The starting design is a 72-residue minibinder that lays two helices against a DUF1828 domain-containing protein from Acidithiobacillus thiooxidans.

Target: MDVKIFAHNGRMLIKSPFSFADCDPLLLYVEKRPDGIVRLTDGGRIRTYLRDENTSSSKGDLEKRIQHILKHMGVGVQEKDGQIFMDVSQDQIRSAVFQLSETIARLMDALER

Starting binder: MDRRELKRLERRIKVIQDQIQDIIEAAEQAKDPEEKEIAKRWLIEYQEVLAILKEEYRRVRARVEREERERQ

Predicted complex (target, then binder):
């Protein structure tokens, strides 16, 4: 069951219905944007996992697969902090939670290879 | 192989710790008592996950150190 907490600074936390790797929970973040758009992010989870990929050949192949997955899923990357995101209307938040969670699942699978 | 497992556990621990901090901050900022109670329940779950990960880390680290000593 999805549960939302509204933070004082206008950011909401969503506990995703997805679990990953040995039942680790997934927390997503919602930020309200000025023009009626909301931004859903992974809070930097994928970037934290990427820090362990050091070999040049493995790193290059991994980055190509990551970019392919992100493009296919319609997910962007915040340049300043590496958080992945989707910008959607308020009424699309539920479907965006599933789409971003699936994106994270595919990215985690790619990192394990 | 075991060193890769340690690094993976370190990253999982880091992610959970960051999320715990985010939940703490949200709970401190929440004005609705119901939202504060939900955050406290999430914290219990997340801290339990963290404890499990830290225990696994300690076990794997001890194994790696023992095996390295035995190879001398």
């Amino acid at each position: 069951m999805d549960v939302k907490i509204f933070a004082h600074n206008g950011r909401m936390l969503i506990k995703s219905p997805f679990s990953f790797a040995d039942c680790d929970p997934l927390l997503l973040y919602v930020e309200k944007r000025p023009d009626g758009i909301v931004r859903l992010t992974d809070g930097g989870r994928i970037r934290t996992y990427l820090r362990d990929e050091n070999t040049s050949s493995s790193k290059g192949d991994l980055e190509k697969r990551i970019q392919h997955i992100l493009k296919h899923m319609g997910v962007g990357v915040q340049e300043k902090d590496g958080q992945i995101f989707m910008d959607v209307s308020q009424d699309q938040i539920r479907s965006a939670v599933f789409q971003l969670s699936e994106t994270i699942a595919r990215l985690m699978d790619a990192l394990e290879r | 192989m075991d060193r890769r497992e340690l690094k993976r556990l370190e990253r999982r621990i880091k992610v959970i710790q960051d999320q715990i901090q985010d939940i703490i901050e949200a709970a401190e900022q929440a004005k609705d008592p119901e939202e504060k109670e939900i955050a406290k329940r999430w914290l219990i779950e997340y801290q339990e996950v963290l404890a499990i990960l830290k225990e696994e880390y300690r076990r794997v680290r001890a194994r790696v150190e023992r095996e390295e000593r035995e190879r001398q």

The binder's first helix runs from the target's helical Thr48 and Tyr49 across to its strands. The second sets Trp42 on a largely hydrophobic patch of those strands and passes the target loop around Pro25. Structures and outcomes here are all computed predictions, with no binding measured. Each candidate modifies the running best, initially this design, and residues belong to the binder unless assigned to the target.

## Candidate 1

Problem: Is the effect of Ile38Val, Trp42Tyr and Glu45Trp on affinity positive, negative, or null? On the second helix, Ile38 and Trp42 share target Val3 and Ile5. Trp42 also covers target Leu13, Ile14, Lys15 and Leu27, while Glu45 pairs with that lysine.

Solution: Predicted to be strongly negative. No reliable pose emerges. Shrinking two hydrophobic side chains while removing a salt bridge may undermine this helix's grip.

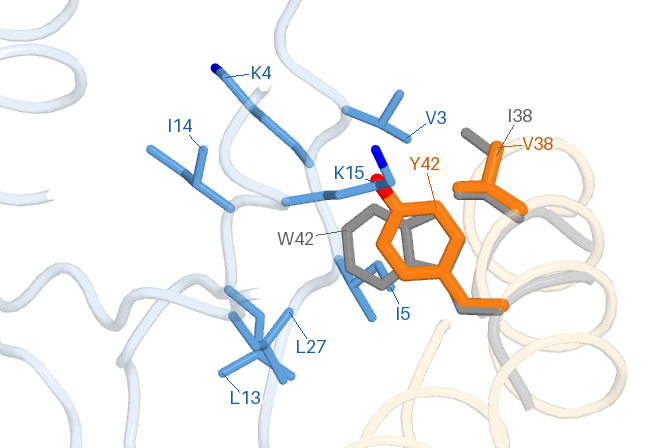
Trp42Tyr and Ile38Val near target Val3, Ile5 and Leu13, with old side chains gray, new ones orange and target residues blue. Each close-up shows one of several predicted models, with close polar atoms joined by dashes; the text follows the consensus of the predictions, so the two can differ.

## Candidate 2

Problem: Should we expect Arg12Phe and Asp22Gly to boost binding? On the first helix, Arg12 forms salt bridges with target Asp22 and Asp24; the binder's own Asp22 engages target Arg11 and Tyr29.

Solution: No, expect a steep decline. The binder cannot be placed with confidence, plausibly because both charged anchors vanish and glycine loosens the helix.

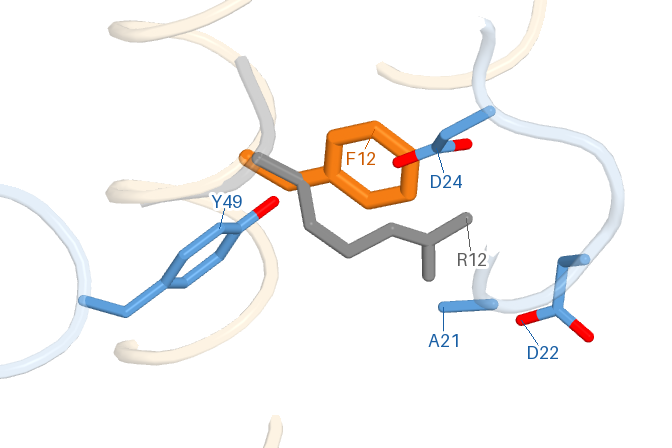
Arg12Phe, overlaid on the earlier pose, near target Asp22, Asp24 and Tyr49.

## Candidate 3

Problem: Is Val15Lys with Glu45Leu an upgrade or a downgrade? Val15 nestles against target Arg45, Thr48 and Tyr49, and Glu45 pairs with target Lys15.

Solution: A large predicted downgrade, with no dependable pose. Lysine probably fits poorly in a snug site beside an arginine, and leucine cannot form a salt bridge.

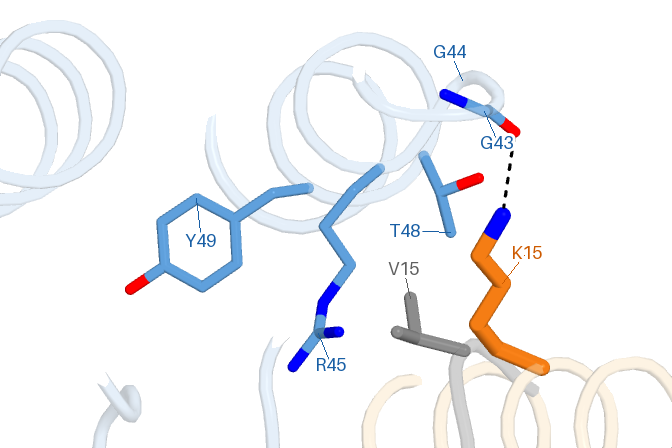
Val15Lys beside target Arg45, Thr48 and Tyr49.

## Candidate 4

Problem: Are Lys14Glu, Glu25Asn and Ile38Thr predicted to strengthen or weaken binding? Lys14 rests on target Thr48, Glu25 has no consistent partner, and Ile38 meets target Val3 and Ile5.

Solution: Predicted to strengthen it, so all three enter the running best. Glu14 retains target Thr48 and adds a salt bridge to target Arg51. Asn25 and Thr38 make no lasting contact, and Arg12 releases target Asp22. The charge reversal is a plausible source of the gain, though it is not tested alone.

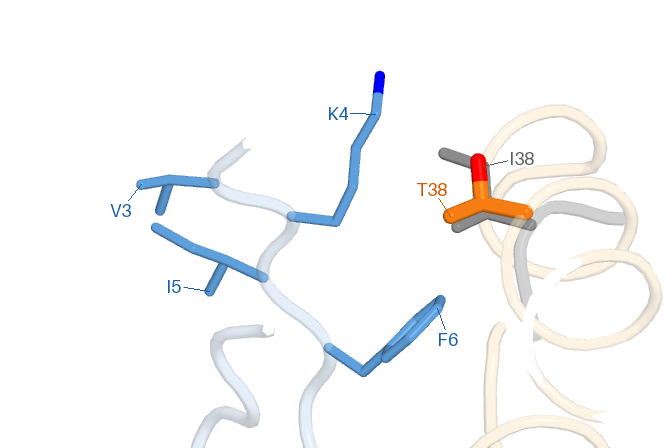
Ile38Thr beside target Val3 and Ile5.

## Candidate 5

Problem: What do Val15Ile, Ile16Arg and Tyr46Phe do to affinity? Val15 sits against the target helix, while Ile16 and Tyr46 both touch target Pro25.

Solution: They sharply lower predicted affinity. Ile15 keeps the same neighbours, and Phe46 adds target Lys15 and Leu27. Arg16 pairs with target Asp24 but also approaches target Arg45, where repulsion may outweigh the gains.

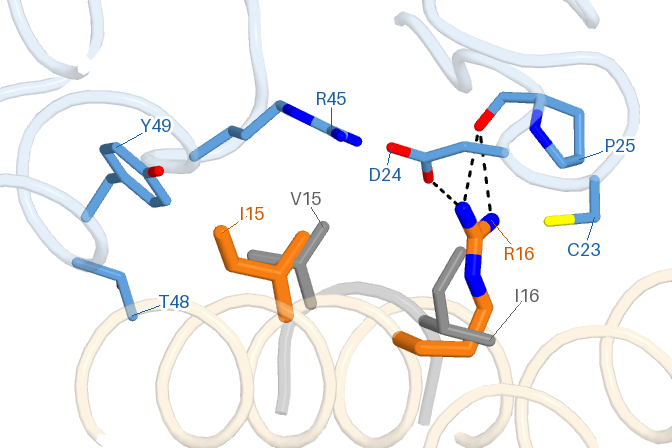
Val15Ile and Ile16Arg near target Asp24, Pro25 and Arg45.

## Candidate 6

Problem: Is the effect of Ile23His, Asn25His and Thr38Asp positive, negative, or null? Ile23 leans on target Leu27; the other two have no regular partners.

Solution: Strongly negative in the model, which finds no convincing pose. Putting polar histidine and charged aspartate near hydrophobic strand residues may be costly.

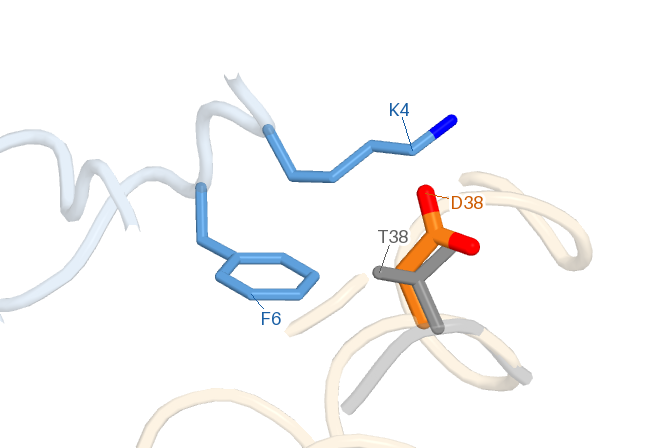
Thr38Asp, overlaid on the earlier pose, near target Lys4 and Phe6.

## Candidate 7

Problem: Should we expect Tyr46Phe and Leu53His to boost binding? On the second helix, Tyr46 touches target Pro25 and Leu53 grazes target Asp24.

Solution: Yes, a boost is predicted, and both join the running best. Phe46 contacts target Lys15, Pro25 and Leu27, while His53 hydrogen-bonds to target Asp24. Gln19, Glu45 and Val49 gain contacts along that loop, though Arg8 and Ile16 lose some packing. A closer fit to the loop likely helps, but neither substitution can claim sole credit.

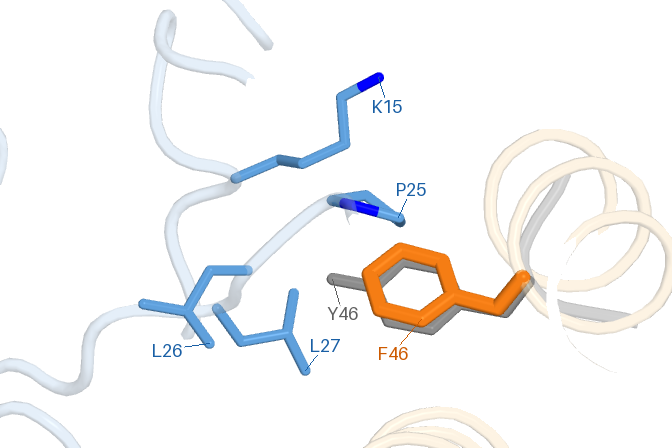
Tyr46Phe among target Lys15, Pro25 and Leu27.

## Candidate 8

Problem: Is the Arg4Val, Glu14Gln and Gln29Val variant an upgrade or a downgrade? Arg4 has no stable contact, Glu14 pairs with target Arg51, and Gln29 hydrogen-bonds to target His8.

Solution: A predicted downgrade. Val4 and Gln14 hold no target residue, and Val29 touches target Ala7 and His8 without hydrogen bonding. The lost polar interactions probably matter more than the added packing.

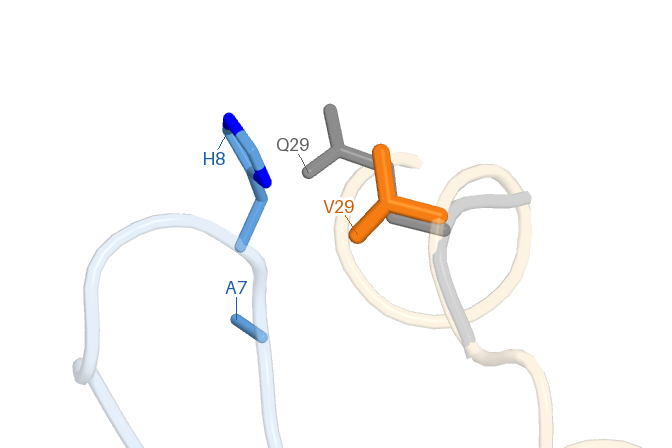
Gln29Val beside target Ala7 and His8.

## Candidate 9

Problem: Do Arg12Tyr, Asp18Glu and Glu45Arg strengthen or weaken binding? Arg12 pairs with target Asp24, Asp18 brushes target Arg45, and Glu45 pairs with target Lys15.

Solution: Predicted to weaken it greatly. Tyr12 hydrogen-bonds to target Asp24 and Arg45, Glu18 pairs with target Arg47, and the binder's Arg45 reaches the backbone of target Cys23. These apparently cannot replace the salt bridges lost at positions 12, 14 and 45.

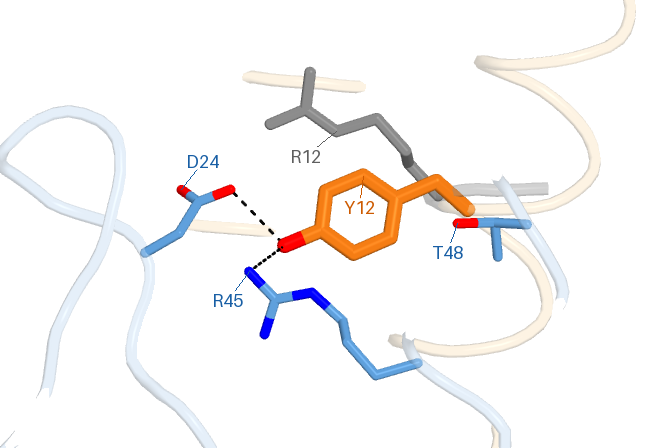
Arg12Tyr near target Asp24 and Arg45, with the old binder overlaid on the new pose.

## Candidate 10

Problem: What do Arg11Phe and Glu35Pro do to affinity? In the running best, Arg11 hydrogen-bonds to the target backbone at Tyr49 and Arg51 and pairs with target Glu53. Glu35 skims target Lys4, Ile5 and Phe6.

Solution: They lower computed affinity substantially. Phe11 only grazes target Tyr49, Pro35 brushes target Ile5, and Arg12 trades target Asp24 for target Glu112. Losing Arg11's network likely hurts, and proline may disturb the second helix.

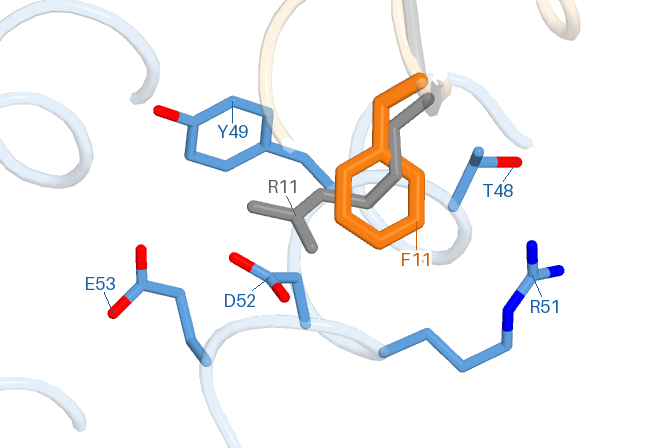
Arg11Phe near target Tyr49, Arg51 and Glu53.

## Candidate 11

Problem: Is the effect of Asp22Phe and Glu35Val positive, negative, or null? Asp22 hydrogen-bonds to target Tyr29 and now pairs with target Arg45, while Glu35 lies at the interface's edge.

Solution: Predicted to be heavily negative, with the pose left uncertain. A bulky ring can make neither of aspartate's polar interactions, which may explain the drop.

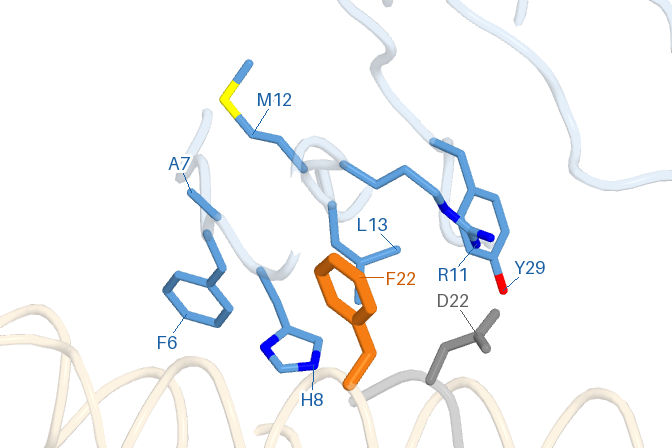
Asp22Phe near target Arg11, Leu13 and Tyr29.

## Candidate 12

Problem: Should we expect Glu35Asp and Ile52Met to boost binding? Glu35 lightly touches the target around Ile5, and Ile52 has no persistent contact.

Solution: No, expect about the same, so the running best stands. Asp35 meets target Ile5 and hydrogen-bonds to the backbone of target Phe6, while Met52 reaches target Cys23. These added contacts do not explain the flat result.

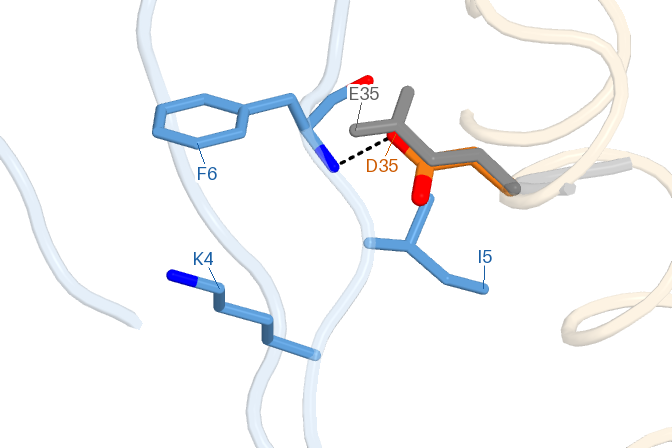
Glu35Asp beside target Lys4, Ile5 and Phe6.

## Candidate 13

Problem: Is Arg11Ala with Arg12Lys an upgrade or a downgrade? Arg11 holds target Tyr49, Arg51 and Glu53; Arg12 spans target Asp24 and Tyr49.

Solution: A modelled downgrade. Both replacements keep only their packing against target Tyr49, and Gln19 loses contacts too. The shorter side chains seem unable to sustain the arginines' polar links.

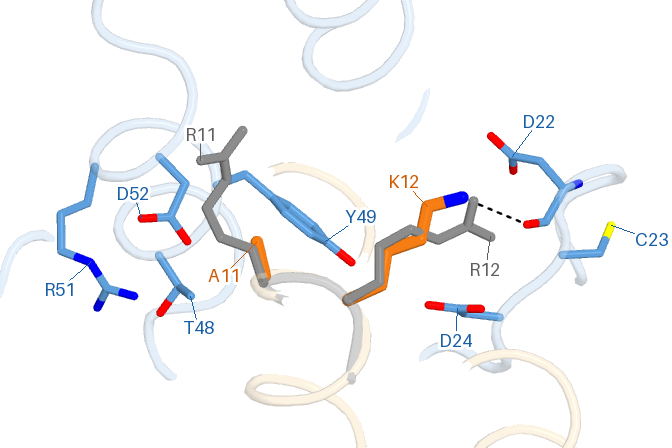
Arg11Ala and Arg12Lys near target Asp24, Tyr49 and Arg51.

## Candidate 14

Problem: Do Lys7Glu and Asp22His strengthen or weaken binding? Lys7 has no settled partner, while Asp22 engages target Tyr29 and Arg45.

Solution: Predicted to weaken it severely. His22 keeps the hydrogen bond to target Tyr29 but loses the salt bridge, and Glu7 lands near target Asp52. Poorer charge matching at both sites is the likely cause.

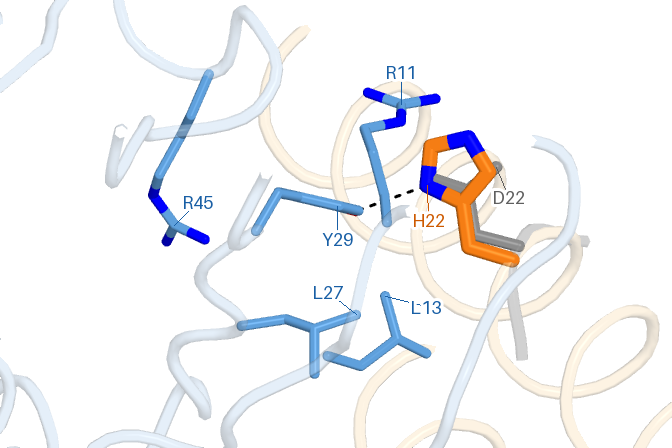
Asp22His near target Arg11, Tyr29 and Arg45.

## Candidate 15

Problem: What do Ile16Ser and Glu35Lys do to affinity? Ile16 now just brushes target Pro25, and Glu35 skims target Lys4, Ile5 and Phe6.

Solution: They lower predicted affinity. Ser16 has no consistent contact, and Lys35 stays peripheral. The contacts explain little, though lost hydrophobic surface or a positive charge near target Lys4 could contribute.

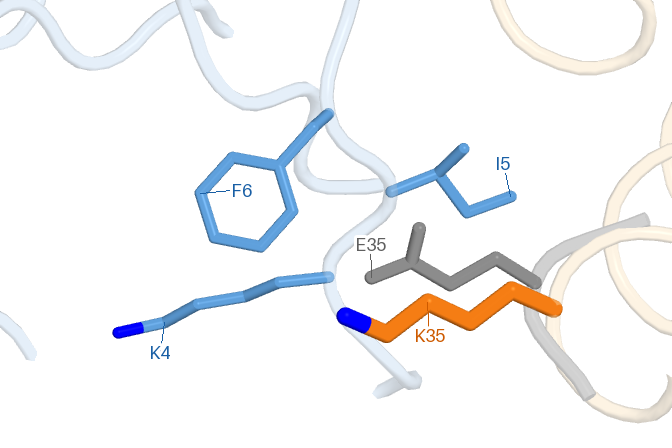
Glu35Lys beside target Lys4, Ile5 and Phe6.

## Candidate 16

Problem: Is the effect of Arg11Gln and Glu45Met positive, negative, or null? Arg11 grips the target backbone and target Glu53, while Glu45 pairs with target Lys15.

Solution: Strongly negative, by prediction. Gln11 still hydrogen-bonds to the backbone of target Tyr49 and Met45 still touches target Lys15, but both salt bridges disappear. Contact without complementary charge appears insufficient here.

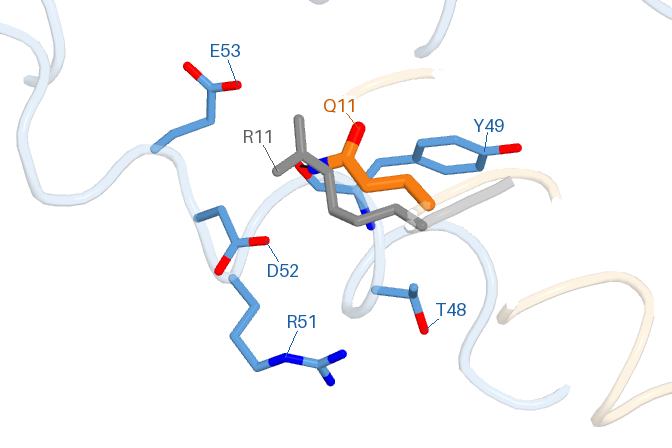
Arg11Gln near target Tyr49, Arg51 and Glu53.

## Candidate 17

Problem: Should we expect Lys7Gln, Arg12Lys and Glu45Arg to boost binding? Lys7 lacks a regular partner, Arg12 pairs with target Asp24, and Glu45 with target Lys15.

Solution: No, expect a decline. Gln7 touches target Asp52, Lys12 switches to target Asp22, and the binder's Arg45 hydrogen-bonds to the backbone of target Cys23. The original charge pairs were probably worth more.

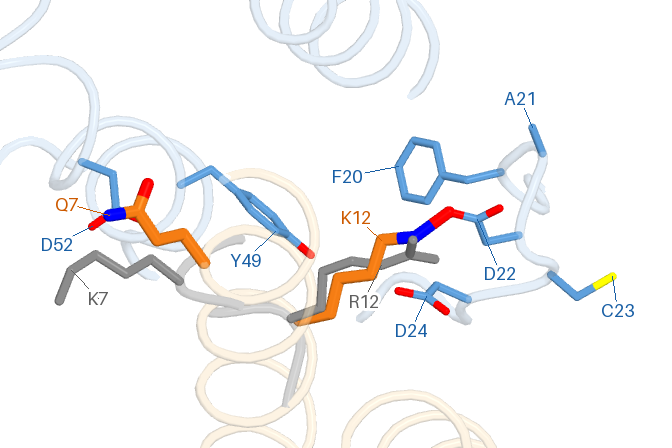
Arg12Lys and Lys7Gln near target Asp22, Asp24 and Asp52.

## Candidate 18

Problem: Is Arg12Lys with Gln29His an upgrade or a downgrade? Arg12 contacts target Asp24 and Tyr49, and Gln29 hydrogen-bonds to the side chain and backbone of target His8.

Solution: A predicted downgrade. Lys12 trades target Asp24 for target Asp22, His29 disengages, and the binder's Asp22 loses its salt bridge to target Arg45. Together these suggest a less securely seated first helix.

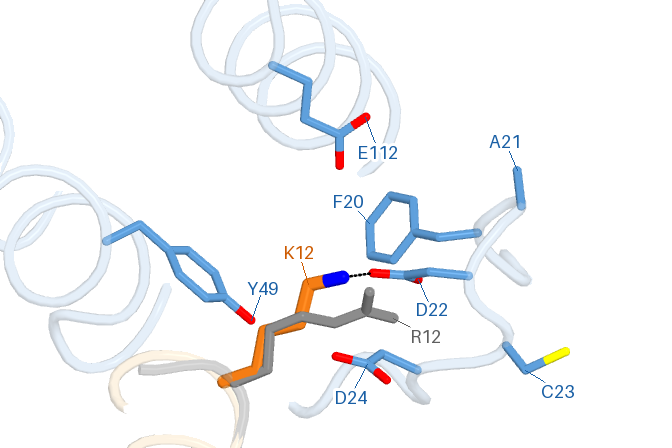
Arg12Lys near target Asp22, Asp24 and Tyr49.

## What this target wants

The overall best is candidate 7, which carries Lys14Glu, Glu25Asn, Ile38Thr, Tyr46Phe and Leu53His. It has a confidently modelled interface and is predicted to bind far better than the start.

Final binder: MDRRELKRLERRIEVIQDQIQDIINAAEQAKDPEEKETAKRWLIEFQEVLAIHKEEYRRVRARVEREERERQ

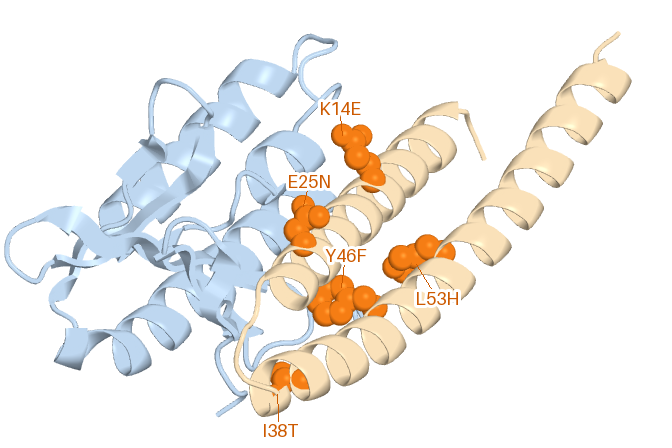
The final complex, with the target pale blue, the binder pale orange and side chains that differ from the start as orange spheres.

Every candidate combines substitutions, so preferences at single positions are inferences. Along the first helix, the predictions favor matched charges: arginines at 11 and 12 for target Glu53 and Asp24, and acidic residues at 14 and 22 for target Arg51 and Arg45. Hydrophobic Val15 and Ile23 supply packing, while Gln19 and Gln29 hydrogen-bond to the target backbone at Leu27 and His8.

On the second helix, they favor aromatic Trp42 and Phe46 over the target's strands and Pro25, with Glu45 facing target Lys15 and Val49 and His53 against the loop at target Asp24. Threonine is accommodated at 38, where it touches target Val3 and Ile5 in the final model. At the rim, Asp35 with Met52 is tolerated without a predicted gain.

The predictions argue against shrinking Trp42, crowding positive charge near target Arg45 from positions 15 or 16, and putting polar residues against target Leu27 from position 23. Most consistently, they disfavor giving up the final design's salt bridges, even when the replacement finds new contacts.